Engineer: The target is a tail assembly chaperone from Sphingomonas: MFKMIQNPEFDATIEGAMPGDEADDFTFKARFVAMSSEERKAFDMATVDGTTAFLRAVFIGFSEVTDAADKPVPYSETSRDWLIQQDWTRGPLLRTYFKAIVGAALGN

The starting minibinder is: MLSEAERRARERAERAIRYANRGDYPDAVDEFVALLGTRRYNAAIELLKEAARRMGSSVTEKGERLIDVLENN

Predicted structure:
């Protein structure tokens, strides 16, 4: 069997909140790859490892991210992986991805 | 006898369909993603399908569309 997956890219705004005494809301822009439902079935999102693997596959860019000194953080696979590893960004990434996928499919 | 976790998961699946019936797909997706936190993708889809079977004729075309998109798109 062959399967050719044509995975368009799209941008979305991520909104979330930092934990702690300074529980500040944040936003940034993410670039995602649309993954087919067949490919999504391969990931065990009941685990952090599985969700991380899924997000590594679909979360391929970002902008409007700064470090603690308010300096821009450029996209890299290392900084992308750092964002995925944070509990307060991983959830919003996952939710925002699926909202965009469902919204696009329904816009047809 | 269902566990509390199983009862909660079935309620989430039903809520997801009720949100979708009204066109509130963002809230429907939030419920679906919560199901993914405790089970694999196919199992979450099966919970949605089971809830739709229970709800019968109260499932609208929009509710059916949610399940179709998540399963087949």

All structures and binding outcomes here are computed predictions, not measurements.

The first round puts lysine in place of binder Asp30, which forms a salt bridge with target Lys99. Would you keep it or drop it?

Analyst: Drop it; predicted binding suffers. Lys30 rests against target Arg95, the salt bridge is gone, and binder Leu36 loses its backbone hydrogen bond to target Ala46. A positive charge probably sits poorly beside two basic residues. The starting design remains our template, the best so far.

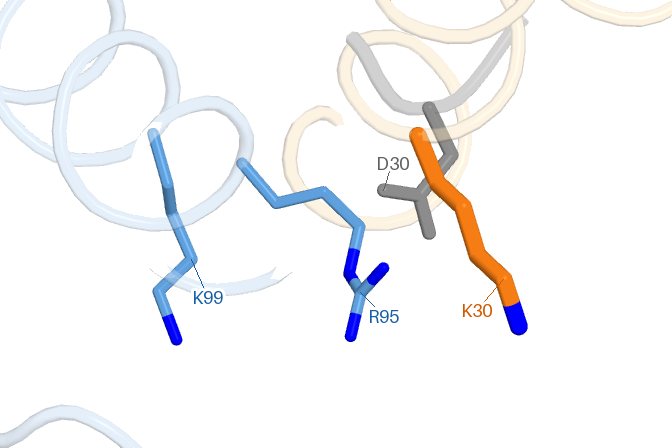
Lysine in place of Asp30 near target Arg95 and Lys99, with the old side chain gray, the new one orange and target residues blue. These views use one predicted model apiece and draw its polar contacts as dashes; the text follows the consensus of the predictions, so the two can differ.

Engineer: Next come leucine in place of Pro26, tyrosine in place of Leu70, glutamine in place of Glu71 and histidine in place of Asn72. Pro26 contacts target Lys99, and Leu70 grazes target Ser37, Arg40 and Val102. Glu71 makes a backbone hydrogen bond to that serine, which Asn72 brushes. Is affinity enhanced over the template?

Analyst: No, predicted affinity is greatly diminished. No reliable complex emerges, and the four effects cannot be separated.

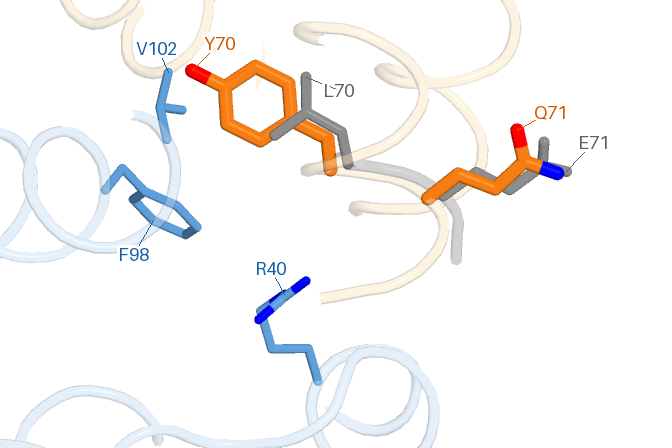
Tyrosine in place of Leu70 and glutamine in place of Glu71, with target Arg40, Phe98 and Val102.

Engineer: Does histidine in place of that lightly touching Leu70, on its own, raise, lower or preserve binding?

Analyst: It lowers predicted binding sharply, leaving the binder's placement uncertain. A polar ring may fit badly where leucine approaches target Val102.

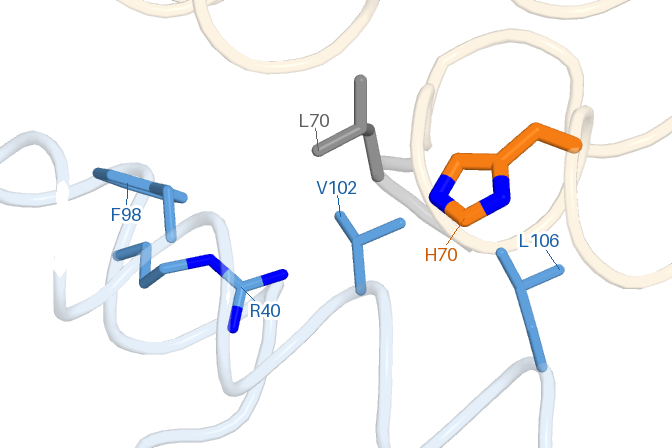
Histidine in place of Leu70, overlaid on the template's pose, with target Arg40, Phe98, Val102 and Leu106.

Engineer: Now take leucine in place of Asp30, phenylalanine in place of Leu36, aspartate in place of Thr38 and asparagine in place of Arg40. Binder Asp30 and Arg40 pair with target Lys99 and Asp44, respectively. Leu36 lies against target Met45 and Phe98 and bonds to Ala46, which binder Thr38 skims. Keep or drop?

Analyst: Drop it; modelled binding suffers badly, with no dependable arrangement. Removing two salt bridges could contribute, but no mutation is isolated.

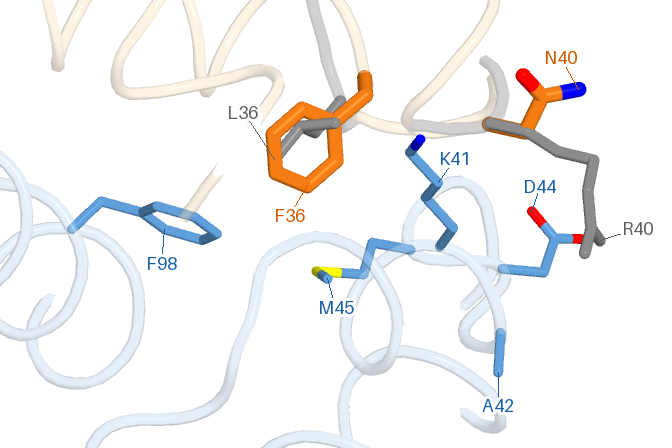
Phenylalanine in place of Leu36 and asparagine in place of binder Arg40, overlaid on the template's pose, with target Asp44, Met45 and Phe98.

Engineer: Binder Asn42 leans on target Lys41. Does glutamine in place of Asn42 enhance affinity?

Analyst: Yes, predicted affinity is enhanced. Gln42 hydrogen-bonds to that lysine, probably because the extra methylene brings its amide within reach. This becomes the template.

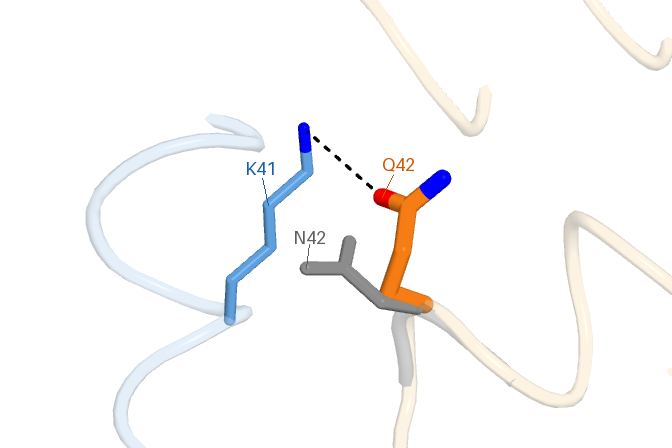
Glutamine in place of Asn42, beside target Lys41.

Engineer: Binder Tyr41 lies against target Arg40, Lys41 and Phe98 and hydrogen-bonds to the arginine. What does aspartate in place of Tyr41 do to binding?

Analyst: It lowers it in the prediction, so tyrosine stays. Asp41 forms a salt bridge with target Arg40 but leaves the other two residues. Binder Phe32 picks up target Phe98, while contact with target Leu94 and backbone hydrogen bonds to Ala46 and Lys41 disappear. One charge pair apparently cannot replace the ring's broad packing.

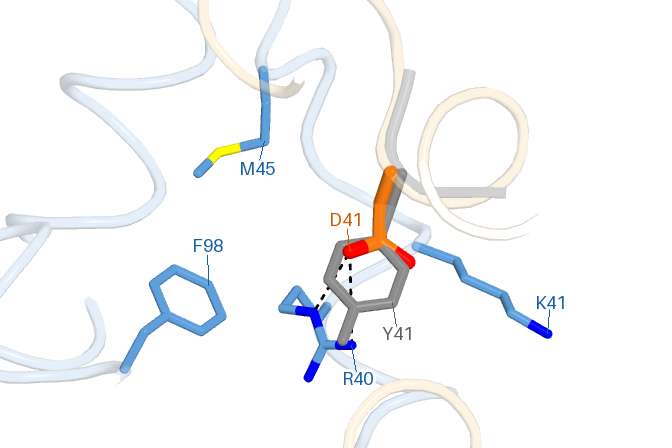
Aspartate in place of Tyr41, with target Arg40, Lys41, Met45 and Phe98.

Engineer: In the template, Glu71 makes backbone hydrogen bonds to target Ser37 and Lys41. Would you keep aspartate in place of Glu71?

Analyst: Keep it as the new template; computed binding improves. Asp71 retains both bonds and adds a salt bridge to target Lys41, although binder Asn73 slips off target Ala105. The charge is unchanged, so the shorter side chain probably positions it better.

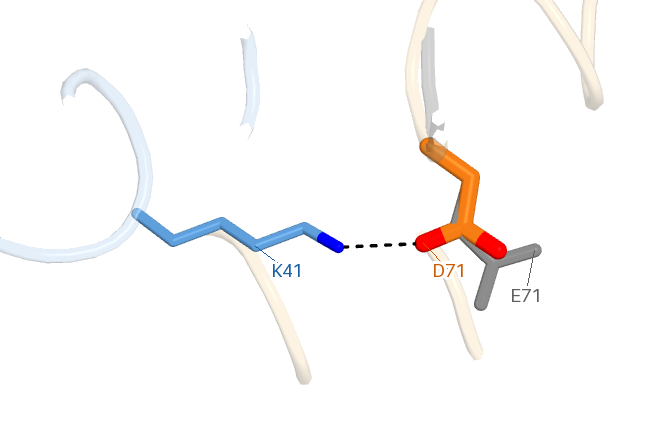
Aspartate in place of Glu71, beside target Lys41.

Engineer: This round has alanine in place of both Val29 and Val69, phenylalanine in place of Tyr41 and glutamate in place of Asp71. Between them, the valines cover target Phe98, Lys99, Val102, Ala105 and Leu106. Tyr41 bonds to target Arg40, and Asp71 pairs with target Lys41. Is affinity enhanced?

Analyst: No, it is expected to fall steeply, and no trustworthy complex is found. The mutations trim hydrophobic surface, remove a hydroxyl and undo the previous gain, any of which may contribute.

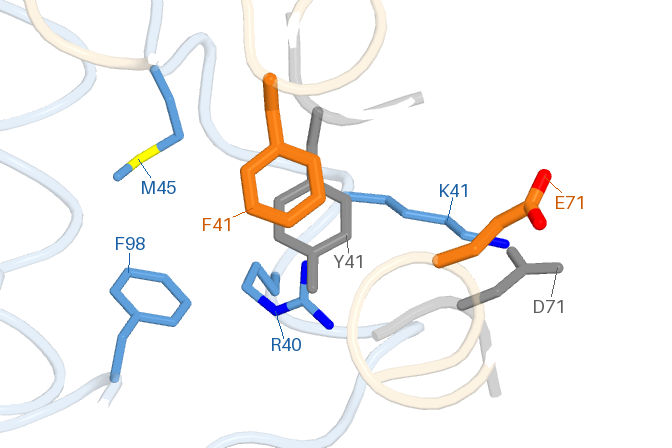
Phenylalanine in place of Tyr41 and glutamate in place of Asp71, with target Arg40, Lys41, Met45 and Phe98.

Engineer: Consider aspartate in place of Pro26, serine in place of both Gly37 and Asn73, and leucine in place of Arg39. Pro26 meets target Lys99, Gly37 brushes target Met45 and Ala46, Arg39 skims that alanine, and Asn73 has a backbone hydrogen bond to target Ser37. Is binding raised, lowered or preserved?

Analyst: Raised, by prediction, and all four enter the template. Ser73 adds a hydrogen bond to target Arg40, while the other three keep similar contacts, with no salt bridge from Asp26. Binder Phe32 now reaches target Phe98, and binder Leu66 reaches target Val102. The added bond and packing may explain the gain, but no single mutation can be credited.

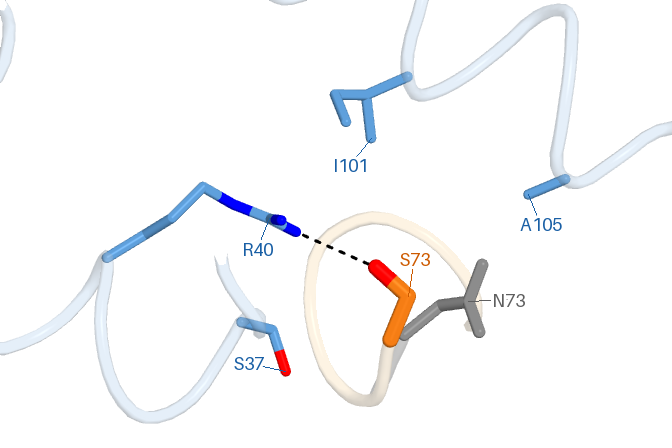
Serine in place of Asn73, with target Ser37, Arg40, Ile101 and Ala105.

Engineer: The binder's Arg40, in a loop, forms a salt bridge with target Asp44. Keep or drop histidine in place of Arg40?

Analyst: Either way; predicted binding hardly shifts, and the template stands. His40 still touches the aspartate without the salt bridge, suggesting that this charge pair adds little.

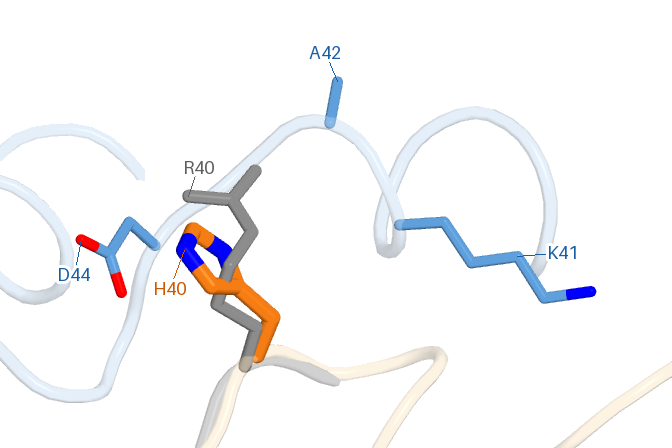
Histidine in place of binder Arg40, with target Lys41, Ala42 and Asp44.

Engineer: Binder Phe32 sits against target Phe98. Does leucine in place of Phe32 enhance affinity?

Analyst: No, modelled affinity is much diminished. Leu32 still meets that ring, but binder Val33 loses target Arg95 and Phe98, and binder Gln42 touches target Lys41 without its hydrogen bond. New contacts with target Met45 and Arg40 do not compensate. The larger aromatic side chain may hold the surrounding packing in position.

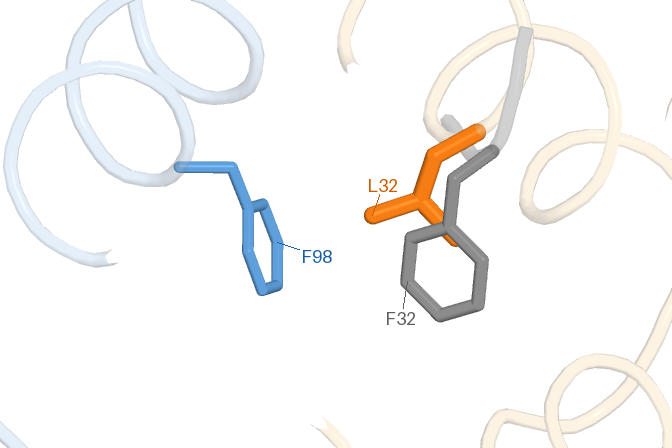
Leucine in place of Phe32, beside target Phe98.

Engineer: Binder Val33 nestles against target Leu94, Arg95 and Phe98. Does tryptophan in place of Val33 raise, lower or preserve binding?

Analyst: It lowers predicted binding drastically, with no convincing docking. The indole is probably too bulky for a space that suits valine.

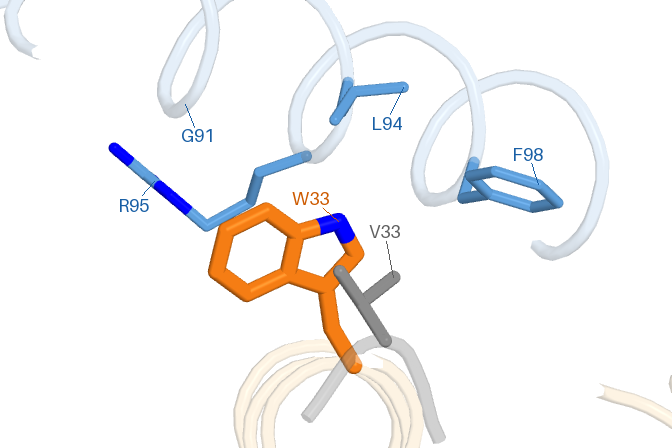
Tryptophan in place of Val33, with target Gly91, Leu94, Arg95 and Phe98.

Engineer: Binder Leu70 now rests on target Val102. Would you keep arginine in place of Leu70?

Analyst: Drop it; computed binding suffers severely, and the binder has no clear placement. As with histidine, this suggests the position needs an aliphatic side chain, either for the target or for the binder's own fold.

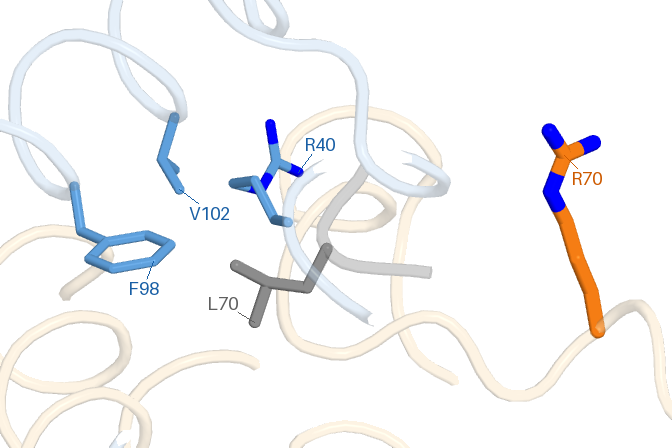
Arginine in place of Leu70, overlaid on the template's pose, with target Arg40, Phe98 and Val102.

Engineer: Binder Leu39 only grazes target Ala46. Is affinity enhanced with proline in place of Leu39?

Analyst: No, predicted affinity drops greatly, and the complex is uncertain. So slight a contact doesn't explain that; proline may distort the loop's backbone.

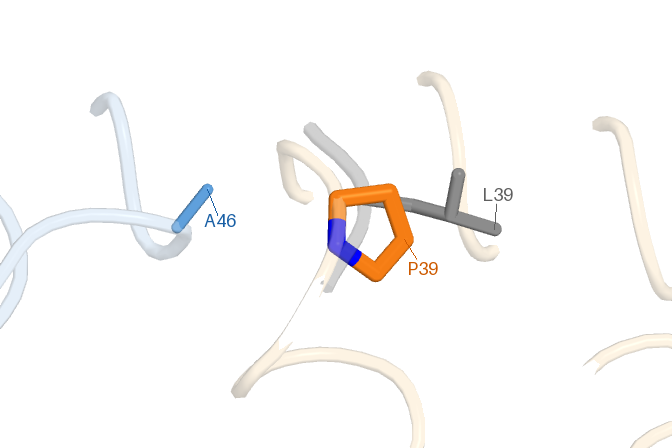
Proline in place of Leu39, near target Ala46.

Engineer: Binder Val29 contacts target Phe98, Lys99 and Val102. How does aspartate in place of Val29 affect binding?

Analyst: It lowers expected binding by a wide margin, leaving no reliable pose. Burying a charge against phenylalanine and valine probably costs more than the nearby lysine can repay.

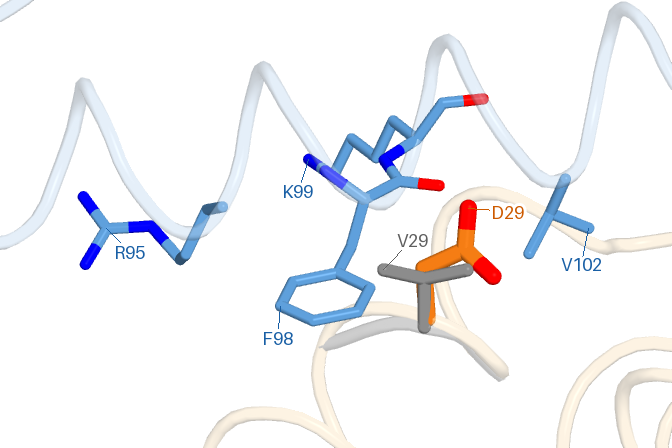
Aspartate in place of Val29, overlaid on the template's pose, with target Arg95, Phe98, Lys99 and Val102.

Engineer: Take isoleucine in place of both Val29 and Leu36, leucine in place of binder Arg40 and phenylalanine in place of Leu66. Val29 has those same contacts, Leu36 meets target Met45, Ala46 and Phe98, the arginine pairs with target Asp44, and Leu66 touches target Val102. Keep or drop?

Analyst: Drop it; predicted binding suffers heavily. Both isoleucines preserve the old contacts, and Leu40 touches target Asp44 without a salt bridge, but Phe66 makes no lasting contact. Binder Val33 loses target Phe98, and target Arg40 trades its hydrogen bond with binder Ser73 for a backbone one with Leu70. Altered shapes may disturb the fit, though the cause isn't isolated.

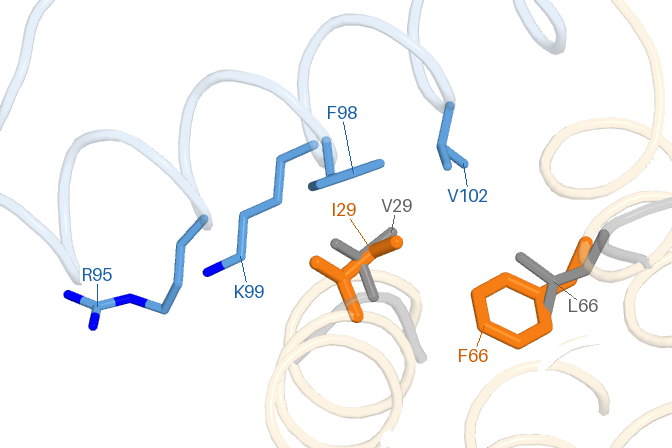
Isoleucine in place of Val29 and phenylalanine in place of Leu66, with target Arg95, Phe98, Lys99 and Val102.

Engineer: Which design is best overall?

Analyst: The template carrying Asp26, Ser37, Leu39, Gln42, Asp71 and Ser73, predicted to bind far better than the start through a confidently modelled interface: MLSEAERRARERAERAIRYANRGDYDDAVDEFVALLSTLRYQAAIELLKEAARRMGSSVTEKGERLIDVLDNS

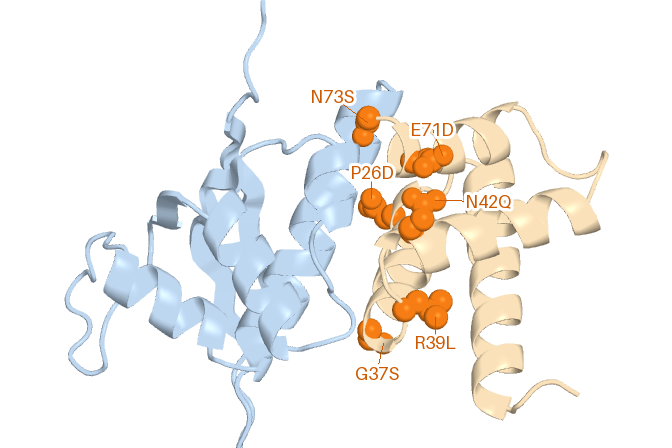
The whole final complex, with the target pale blue, the binder pale orange and side chains that differ from the start as orange spheres.

Engineer: What does this target want from a binder?

Analyst: The predictions favor a closely fitted hydrophobic face over target Phe98, Val102 and Leu106. The binder supplies compact valines at 29, 33 and 69, leucines at 36, 66 and 70, and aromatic rings at 25, 32 and 41, though not all were varied alone.

Around that face, they favor polar partners of suitable length for the target's basic residues: binder Asp30 for target Lys99, Gln42 and Asp71 for target Lys41, and possibly Ser73 for target Arg40. The salt bridge to target Asp44 appears dispensable. On the binder, they disfavor aspartate at 29 or 41, lysine at 30, a smaller residue like leucine at 32, great bulk at 33, proline at 39, and polar or charged side chains at 70.